# Side-chain replacements in a minibinder against the bacterial UPF0102 protein SAMN02745220_03801

The target is the bacterial UPF0102 protein SAMN02745220_03801.

Target sequence: MSDKRSVLGKAGETLAAEHLRQSGYTILERNYRSRSGEIDIIARQGKTLVFAEVKTRKSASFGSPSAAVTLKKQAQISRVAQEYLARENLFDKPARFDVVAVFAPDGRKPEIEIITNAFELHYSVAS

Starting binder sequence: SEMALNMHIHILYLVERAGDPELAEKGLRRIREGLRNPELSEEYFRELREIIRELKRAVRRRAQ

All structures and binding effects are computed rather than measured, and these predictions may be mistaken.

## 1. Y13M and L35M

Binder Y13, in helix 1, packs against target A86 and F91 and makes a backbone hydrogen bond to Q82. Binder L35, in helix 2, grazes target E120 and L121. With both replaced by methionine, the variant is predicted to bind far more weakly than the starting design, which remains the parent sequence. No reliable complex emerges; loss of the aromatic ring may contribute.

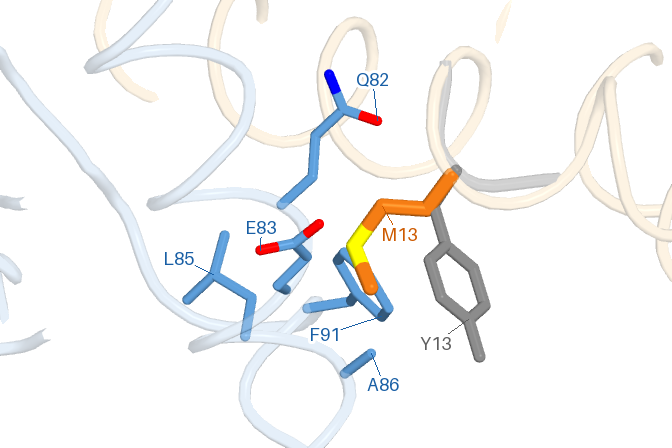
Y13M overlaid on the parent pose near target Q82, A86 and F91, with the old side chain gray, the new one orange and target residues blue. Here and below, any dashes link polar atoms that lie close in one sampled model; the text follows the consensus of the predictions, so the two can differ.

## 2. L5Y and E16D

In binder helix 1, L5 lies against target A95, R96, F97 and L121, while E16 forms a salt bridge with target R79. In this variant, the modelled interaction is greatly weakened. The binder's placement is uncertain, but tyrosine may crowd the leucine site, and the shorter aspartate may reach R79 poorly.

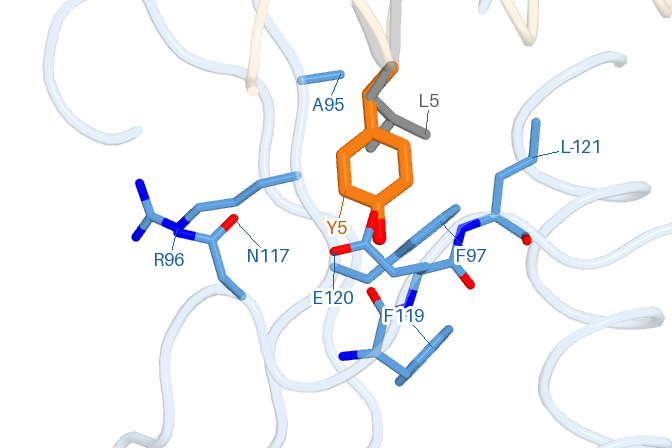
L5Y overlaid on the parent pose beside target A95, R96, F97 and L121.

## 3. E2F and L35Q

E2, in the binder's N-terminal loop, contacts target P94, hydrogen-bonds to T48, pairs backbones with A95 and forms a salt bridge with R96. Binder L35 makes only marginal contact. For this variant, predicted binding improves, and it becomes the parent sequence.

F2 trades the glutamate's contacts for packing against target N117, Q35 hydrogen-bonds to the backbone of target L121, and binder I9 also reaches L121. An amide may suit this accessible backbone better than leucine, although neither replacement is tested alone.

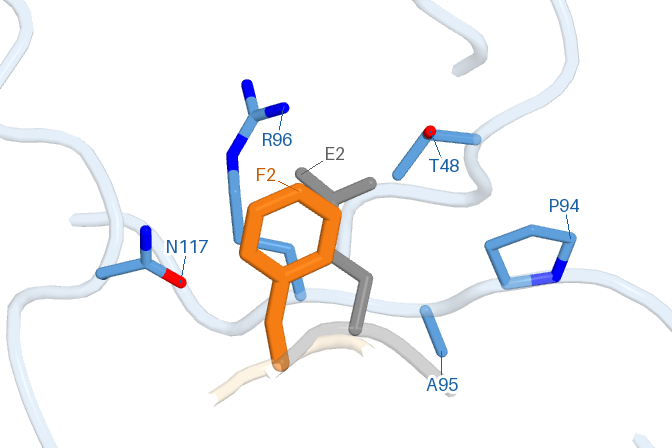
E2F with target T48, P94, A95, R96 and N117.

## 4. L5D and N6V

Binder L5 covers the target's A95–F97 strand. Its helix 1 neighbour N6 hydrogen-bonds to the backbone of target F91 and K93 and touches K93 and P94. With L5D and N6V, computed binding comes out far weaker than for the parent sequence. No dependable pose results. Aspartate would put charge in a nonpolar site, and valine cannot make side-chain hydrogen bonds, so either could be responsible.

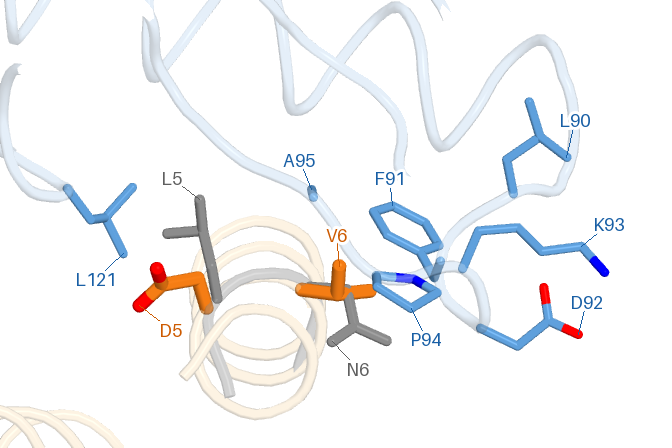
N6V and L5D overlaid on the parent pose near target F91, K93, A95 and L121.

## 5. N6M and L28G

Binder N6 engages the backbone of the target's F91–P94 loop, and L28, in binder helix 2, rests against target Y123 and V125. The variant is classed as affinity-reducing in the prediction.

M6 touches target L85, F91, K93, P94 and A95 but makes no hydrogen bonds, while G28 retains little contact. Binder F2 gains packing and a backbone bond to target A95. The added contacts apparently fail to offset the losses, and glycine may also loosen helix 2.

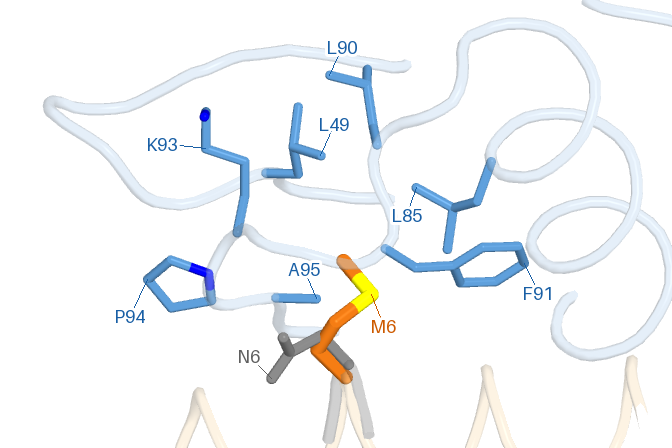
N6M among target L85, F91, K93, P94 and A95.

## 6. N6R and I9A

Binder N6 bonds to target F91 and K93, while I9, one helical turn along, contacts target Q82, L85 and L121. Following these replacements, predicted affinity decreases relative to the parent sequence.

The binder shifts: R6 bonds to the backbone of target F91 and D92, A9 meets target L85 and A86, and L5 leaves target A95 and R96 for Q82. A longer residue at 6 and a smaller one at 9 may seat the helix less well.

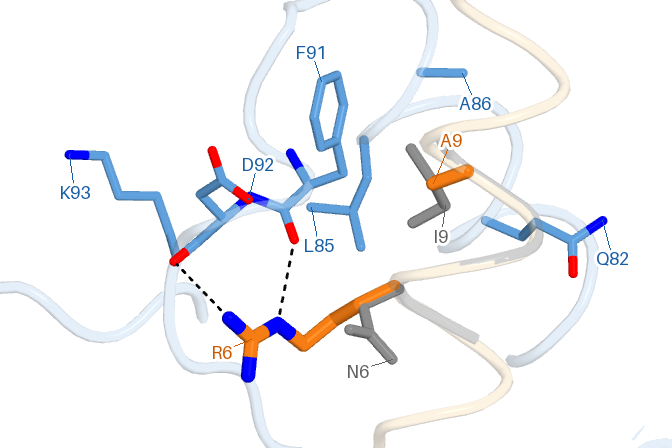
N6R and I9A, with the old binder overlaid on the new pose, near target L85, A86, F91 and D92.

## 7. I9V and I31A

Binder I9 faces target Q82, L85 and L121, whereas I31, in binder helix 2, only brushes target L121 and Y123. Against the parent sequence, the variant is expected to bind much more weakly. It cannot be placed with confidence. Trimming both side chains may leave gaps at the interface or between the binder's helices.

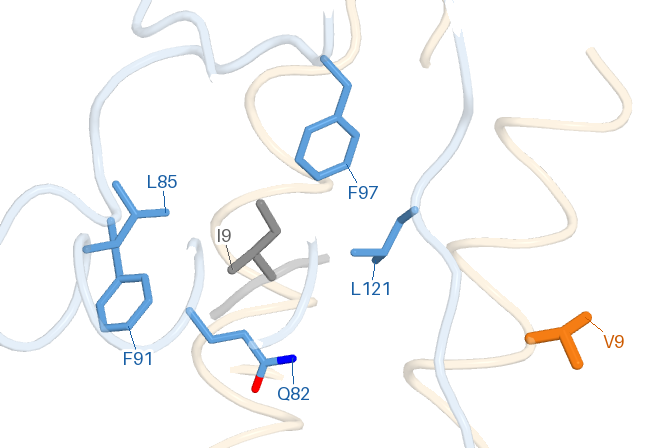
I9V overlaid on the parent pose beside target Q82, L85 and L121.

## 8. N6F and E16W

Binder N6 and E16 make polar contacts with the target's loop backbone and R79, respectively. In the variant with aromatic residues at both, the predicted interaction is sharply weakened. No trustworthy arrangement is found, plausibly because the bulky rings cannot reproduce those hydrogen bonds or the salt bridge.

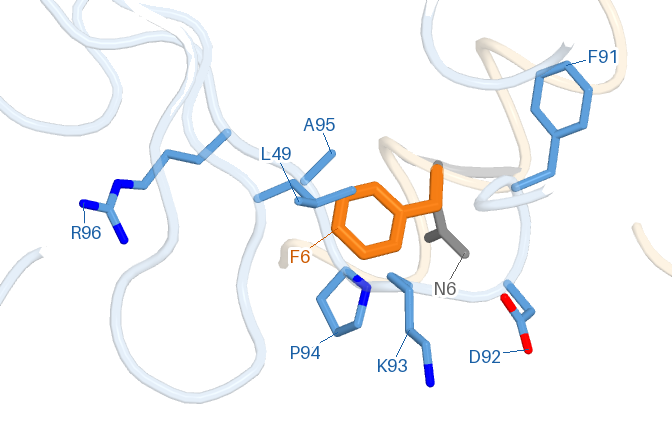
N6F overlaid on the parent pose near target F91, K93, P94 and A95.

## 9. Y13M and E16W

Binder Y13 lies on target A86 and F91, and binder E16 pairs with target R79. For this variant, modelled binding deteriorates greatly. The binding geometry is unresolved. Each replacement has already appeared in an unfavorable pair, so lost ring packing and lost charge pairing both remain possible causes.

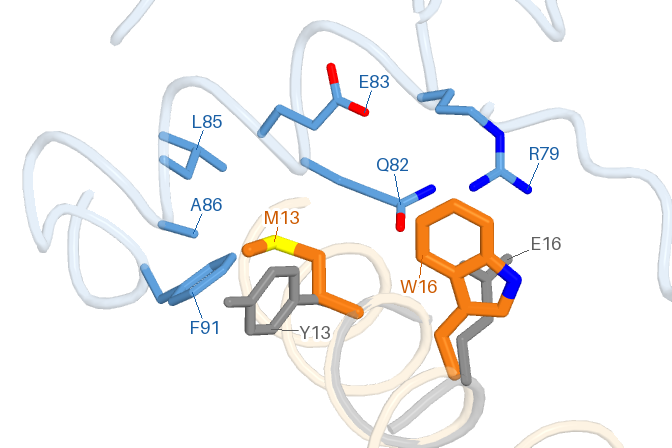
Y13M and E16W overlaid on the parent pose near target R79, Q82, A86 and F91.

## 10. H10M and E16D

H10, in binder helix 1, leans on target F91, while binder E16 reaches target R79. With H10M and E16D, predicted binding comes out much weaker than for the parent sequence. No convincing complex forms, so keeping a negative charge at position 16 is not enough in this pair.

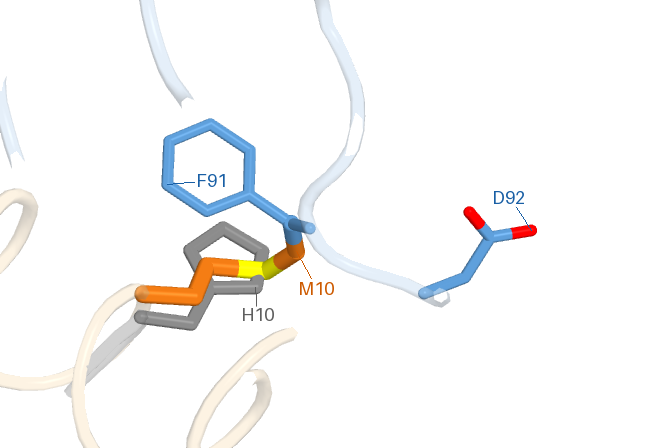
H10M beside target F91 and D92.

## 11. H10M

Here binder H10, which contacts target F91, is replaced alone. The computed classification is strongly affinity-reducing. M10 still touches F91, and small rearrangements elsewhere, including lost contact between binder N6 and target P94, do not explain so large an effect. Histidine's flat ring may fit F91 better than a flexible chain.

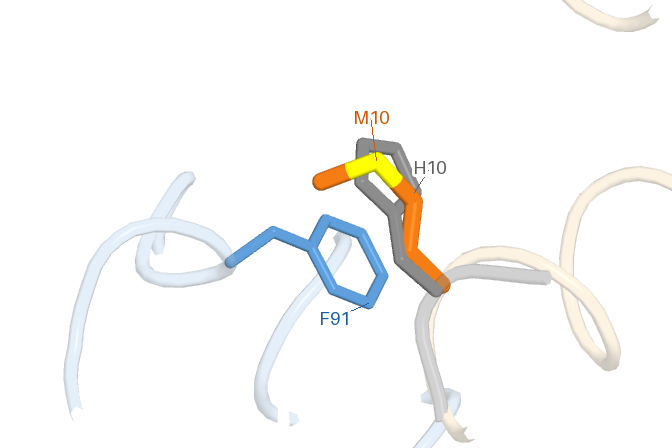
H10M against target F91.

## 12. I9L

Binder I9 sits between the target helix bearing Q82 and L85 and the target loop residue L121. Following I9L, predicted affinity increases greatly, and the variant becomes the parent sequence.

L9 keeps these partners and also reaches target S78. Leucine is the same size as isoleucine but branches farther from the backbone, which probably fills this site better. It also tends to favor helix formation.

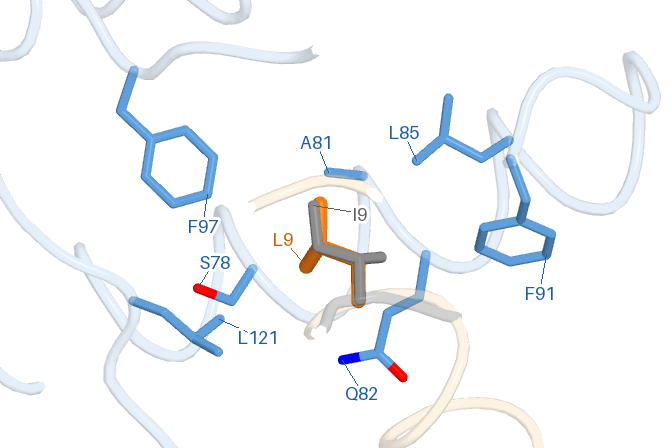
I9L among target S78, Q82, L85 and L121.

## 13. N6S and L12N

Binder N6 bonds to the backbone of target F91 and K93, and L12, in binder helix 1, contacts target L121 and Y123. The variant and the parent sequence are predicted to bind about equally, so the parent is retained.

S6 bonds to the backbone of target K93 and A95, and binder F2 gains contacts nearby. N12 loses target Y123 but bonds to Q82, while binder Y13 loses its own bond to Q82. Gains and losses may cancel.

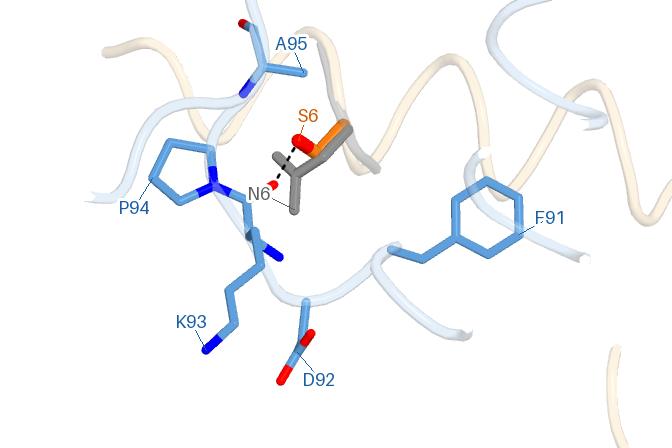
N6S beside target F91, K93 and A95.

## 14. I31L

Binder I31 lies at the fringe of the interface, close to target L121 and Y123. In the I31L variant, the computed interaction is greatly weakened. L31 actually packs more fully against Y123, while binder N6 loses target P94. These contacts do not account for the result; isoleucine's shape may matter for packing within the binder.

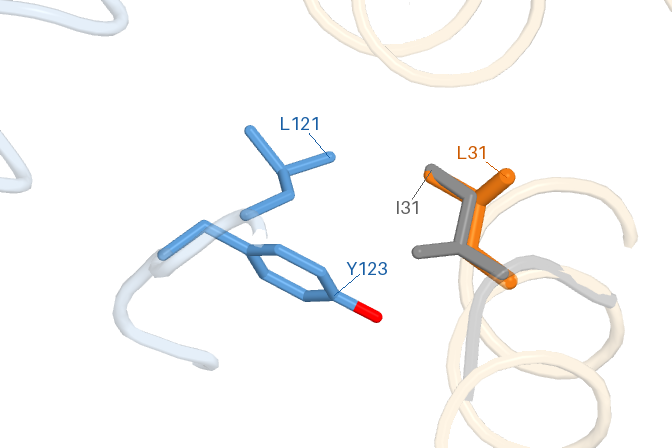
I31L near target L121 and Y123.

## 15. H8Y and H10M

In binder helix 1, H8 touches target L121 and H10 touches target F91. For this variant, predicted binding deteriorates steeply. Both new residues keep those partners, so the contacts explain little. H10M was very unfavorable alone and could suffice here, leaving the effect of H8Y unknown.

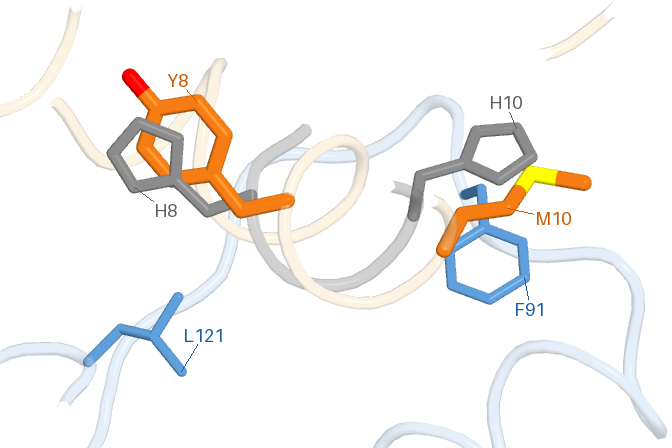
H8Y and H10M with target L121 and F91.

## 16. L5A and L12R

Binder L5 and L12 flank target L121, with L5 also covering target A95–F97 and L12 meeting target Y123. With both replaced, modelled binding comes out far weaker than for the parent sequence. No pose is well supported. Alanine may leave a cavity, and arginine may bring charge onto a largely nonpolar patch.

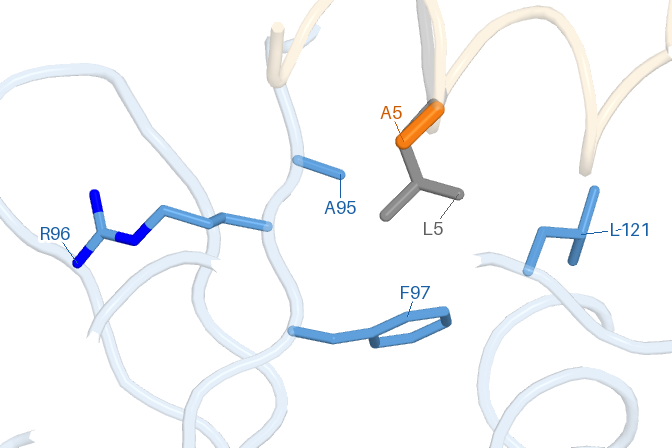
L5A overlaid on the parent pose near target A95, R96, F97 and L121.

## 17. H10Q and Y13S

Binder H10 and Y13 both contact target F91, and Y13 also meets target Q82 and A86. The prediction classes this variant as strongly affinity-reducing. Both new residues still touch F91, but S13 no longer reaches A86, and binder L9 loses target S78. Without the two rings, this surface is probably covered less effectively.

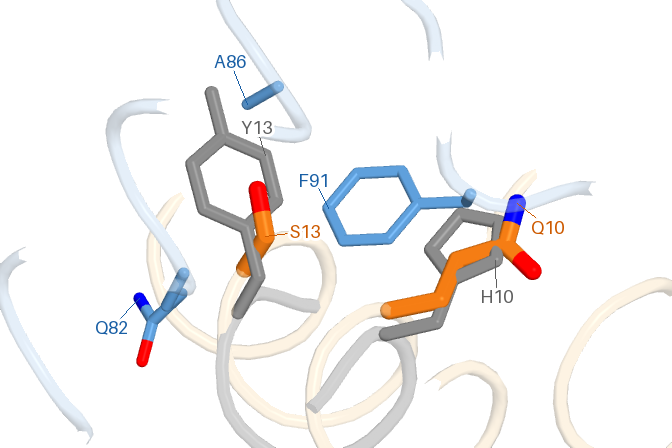
Y13S and H10Q beside target Q82, A86 and F91.

## 18. L5V and E16K

Binder L5 rests on the target's A95–F97 strand, and binder E16 pairs with target R79. Following these replacements, expected affinity falls far below that of the parent sequence. The complex is not reliably modelled. Lysine would likely repel R79, and valine may be too short for the leucine site.

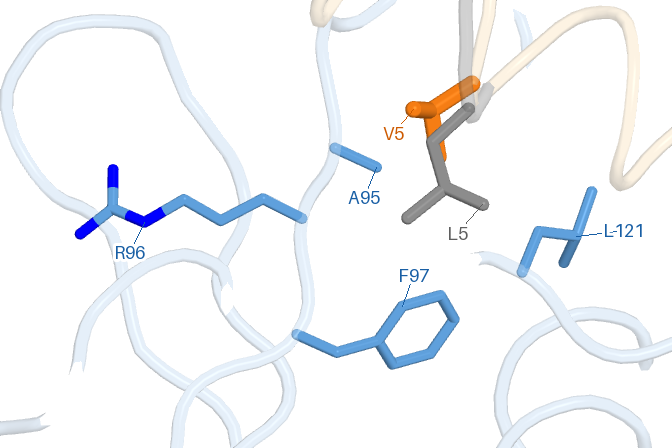
L5V with target A95, R96, F97 and L121.

## 19. N6S and L28Y

Binder N6 bonds to the target's loop backbone, and binder L28 now contacts only target Y123. The variant is predicted to bind more tightly than the parent sequence, and both replacements are kept.

S6 bonds to the backbone of target K93 and A95, and Y28 spans target Y123 and V125. Binder F2 gains target P94 and a backbone bond to A95, while binder M3 reaches target D92. Serine may let the N-terminus settle closer as tyrosine broadens the helix 2 contact, but their contributions are not separated.

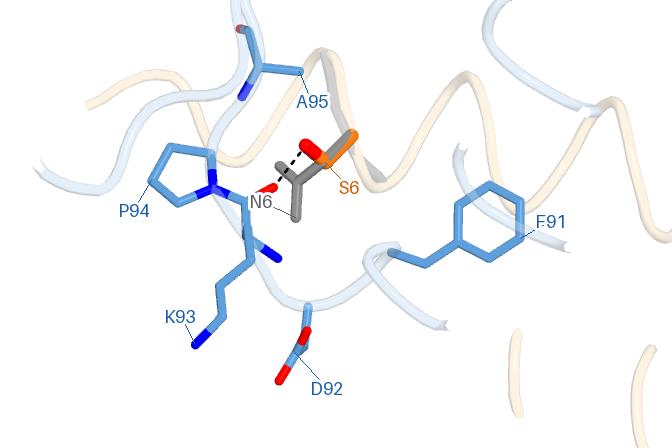
N6S near target D92, K93, P94 and A95.

## Final design and target preferences

The best design carries E2F, N6S, I9L, L28Y and L35Q and is predicted to bind far better than the start, with a confidently modelled interface.

Final binder sequence: SFMALSMHLHILYLVERAGDPELAEKGYRRIREGQRNPELSEEYFRELREIIRELKRAVRRRAQ

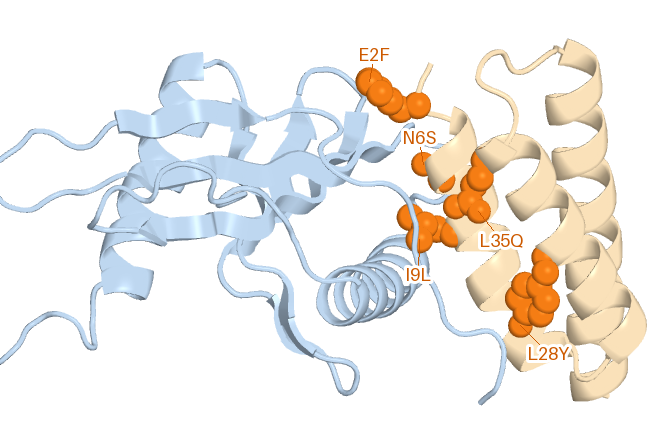
The final complex, with the target pale blue, the binder pale orange and side chains that differ from the start as orange spheres.

The predictions favor an interface carried by binder helix 1. It needs leucine at 5 against target A95–F97 and L121, and leucine at 9 against target S78, Q82 and L85, the latter being the only gain traced to a single replacement. Histidine at 10 and tyrosine at 13 cover target F91, glutamate at 16 pairs with target R79, and a small hydrogen-bonding residue at 6 suits the target backbone around K93.

Around this core, the favored binder has phenylalanine at 2 near target P94, with tyrosine at 28, isoleucine at 31 and glutamine at 35 along the target's L121–V125 loop. The predictions argue directly against methionine at 10 and leucine at 31. On the weaker evidence of paired replacements, they also disfavor changing binder L5, Y13 or E16, shrinking position 9, or placing a bulky or nonpolar residue at 6.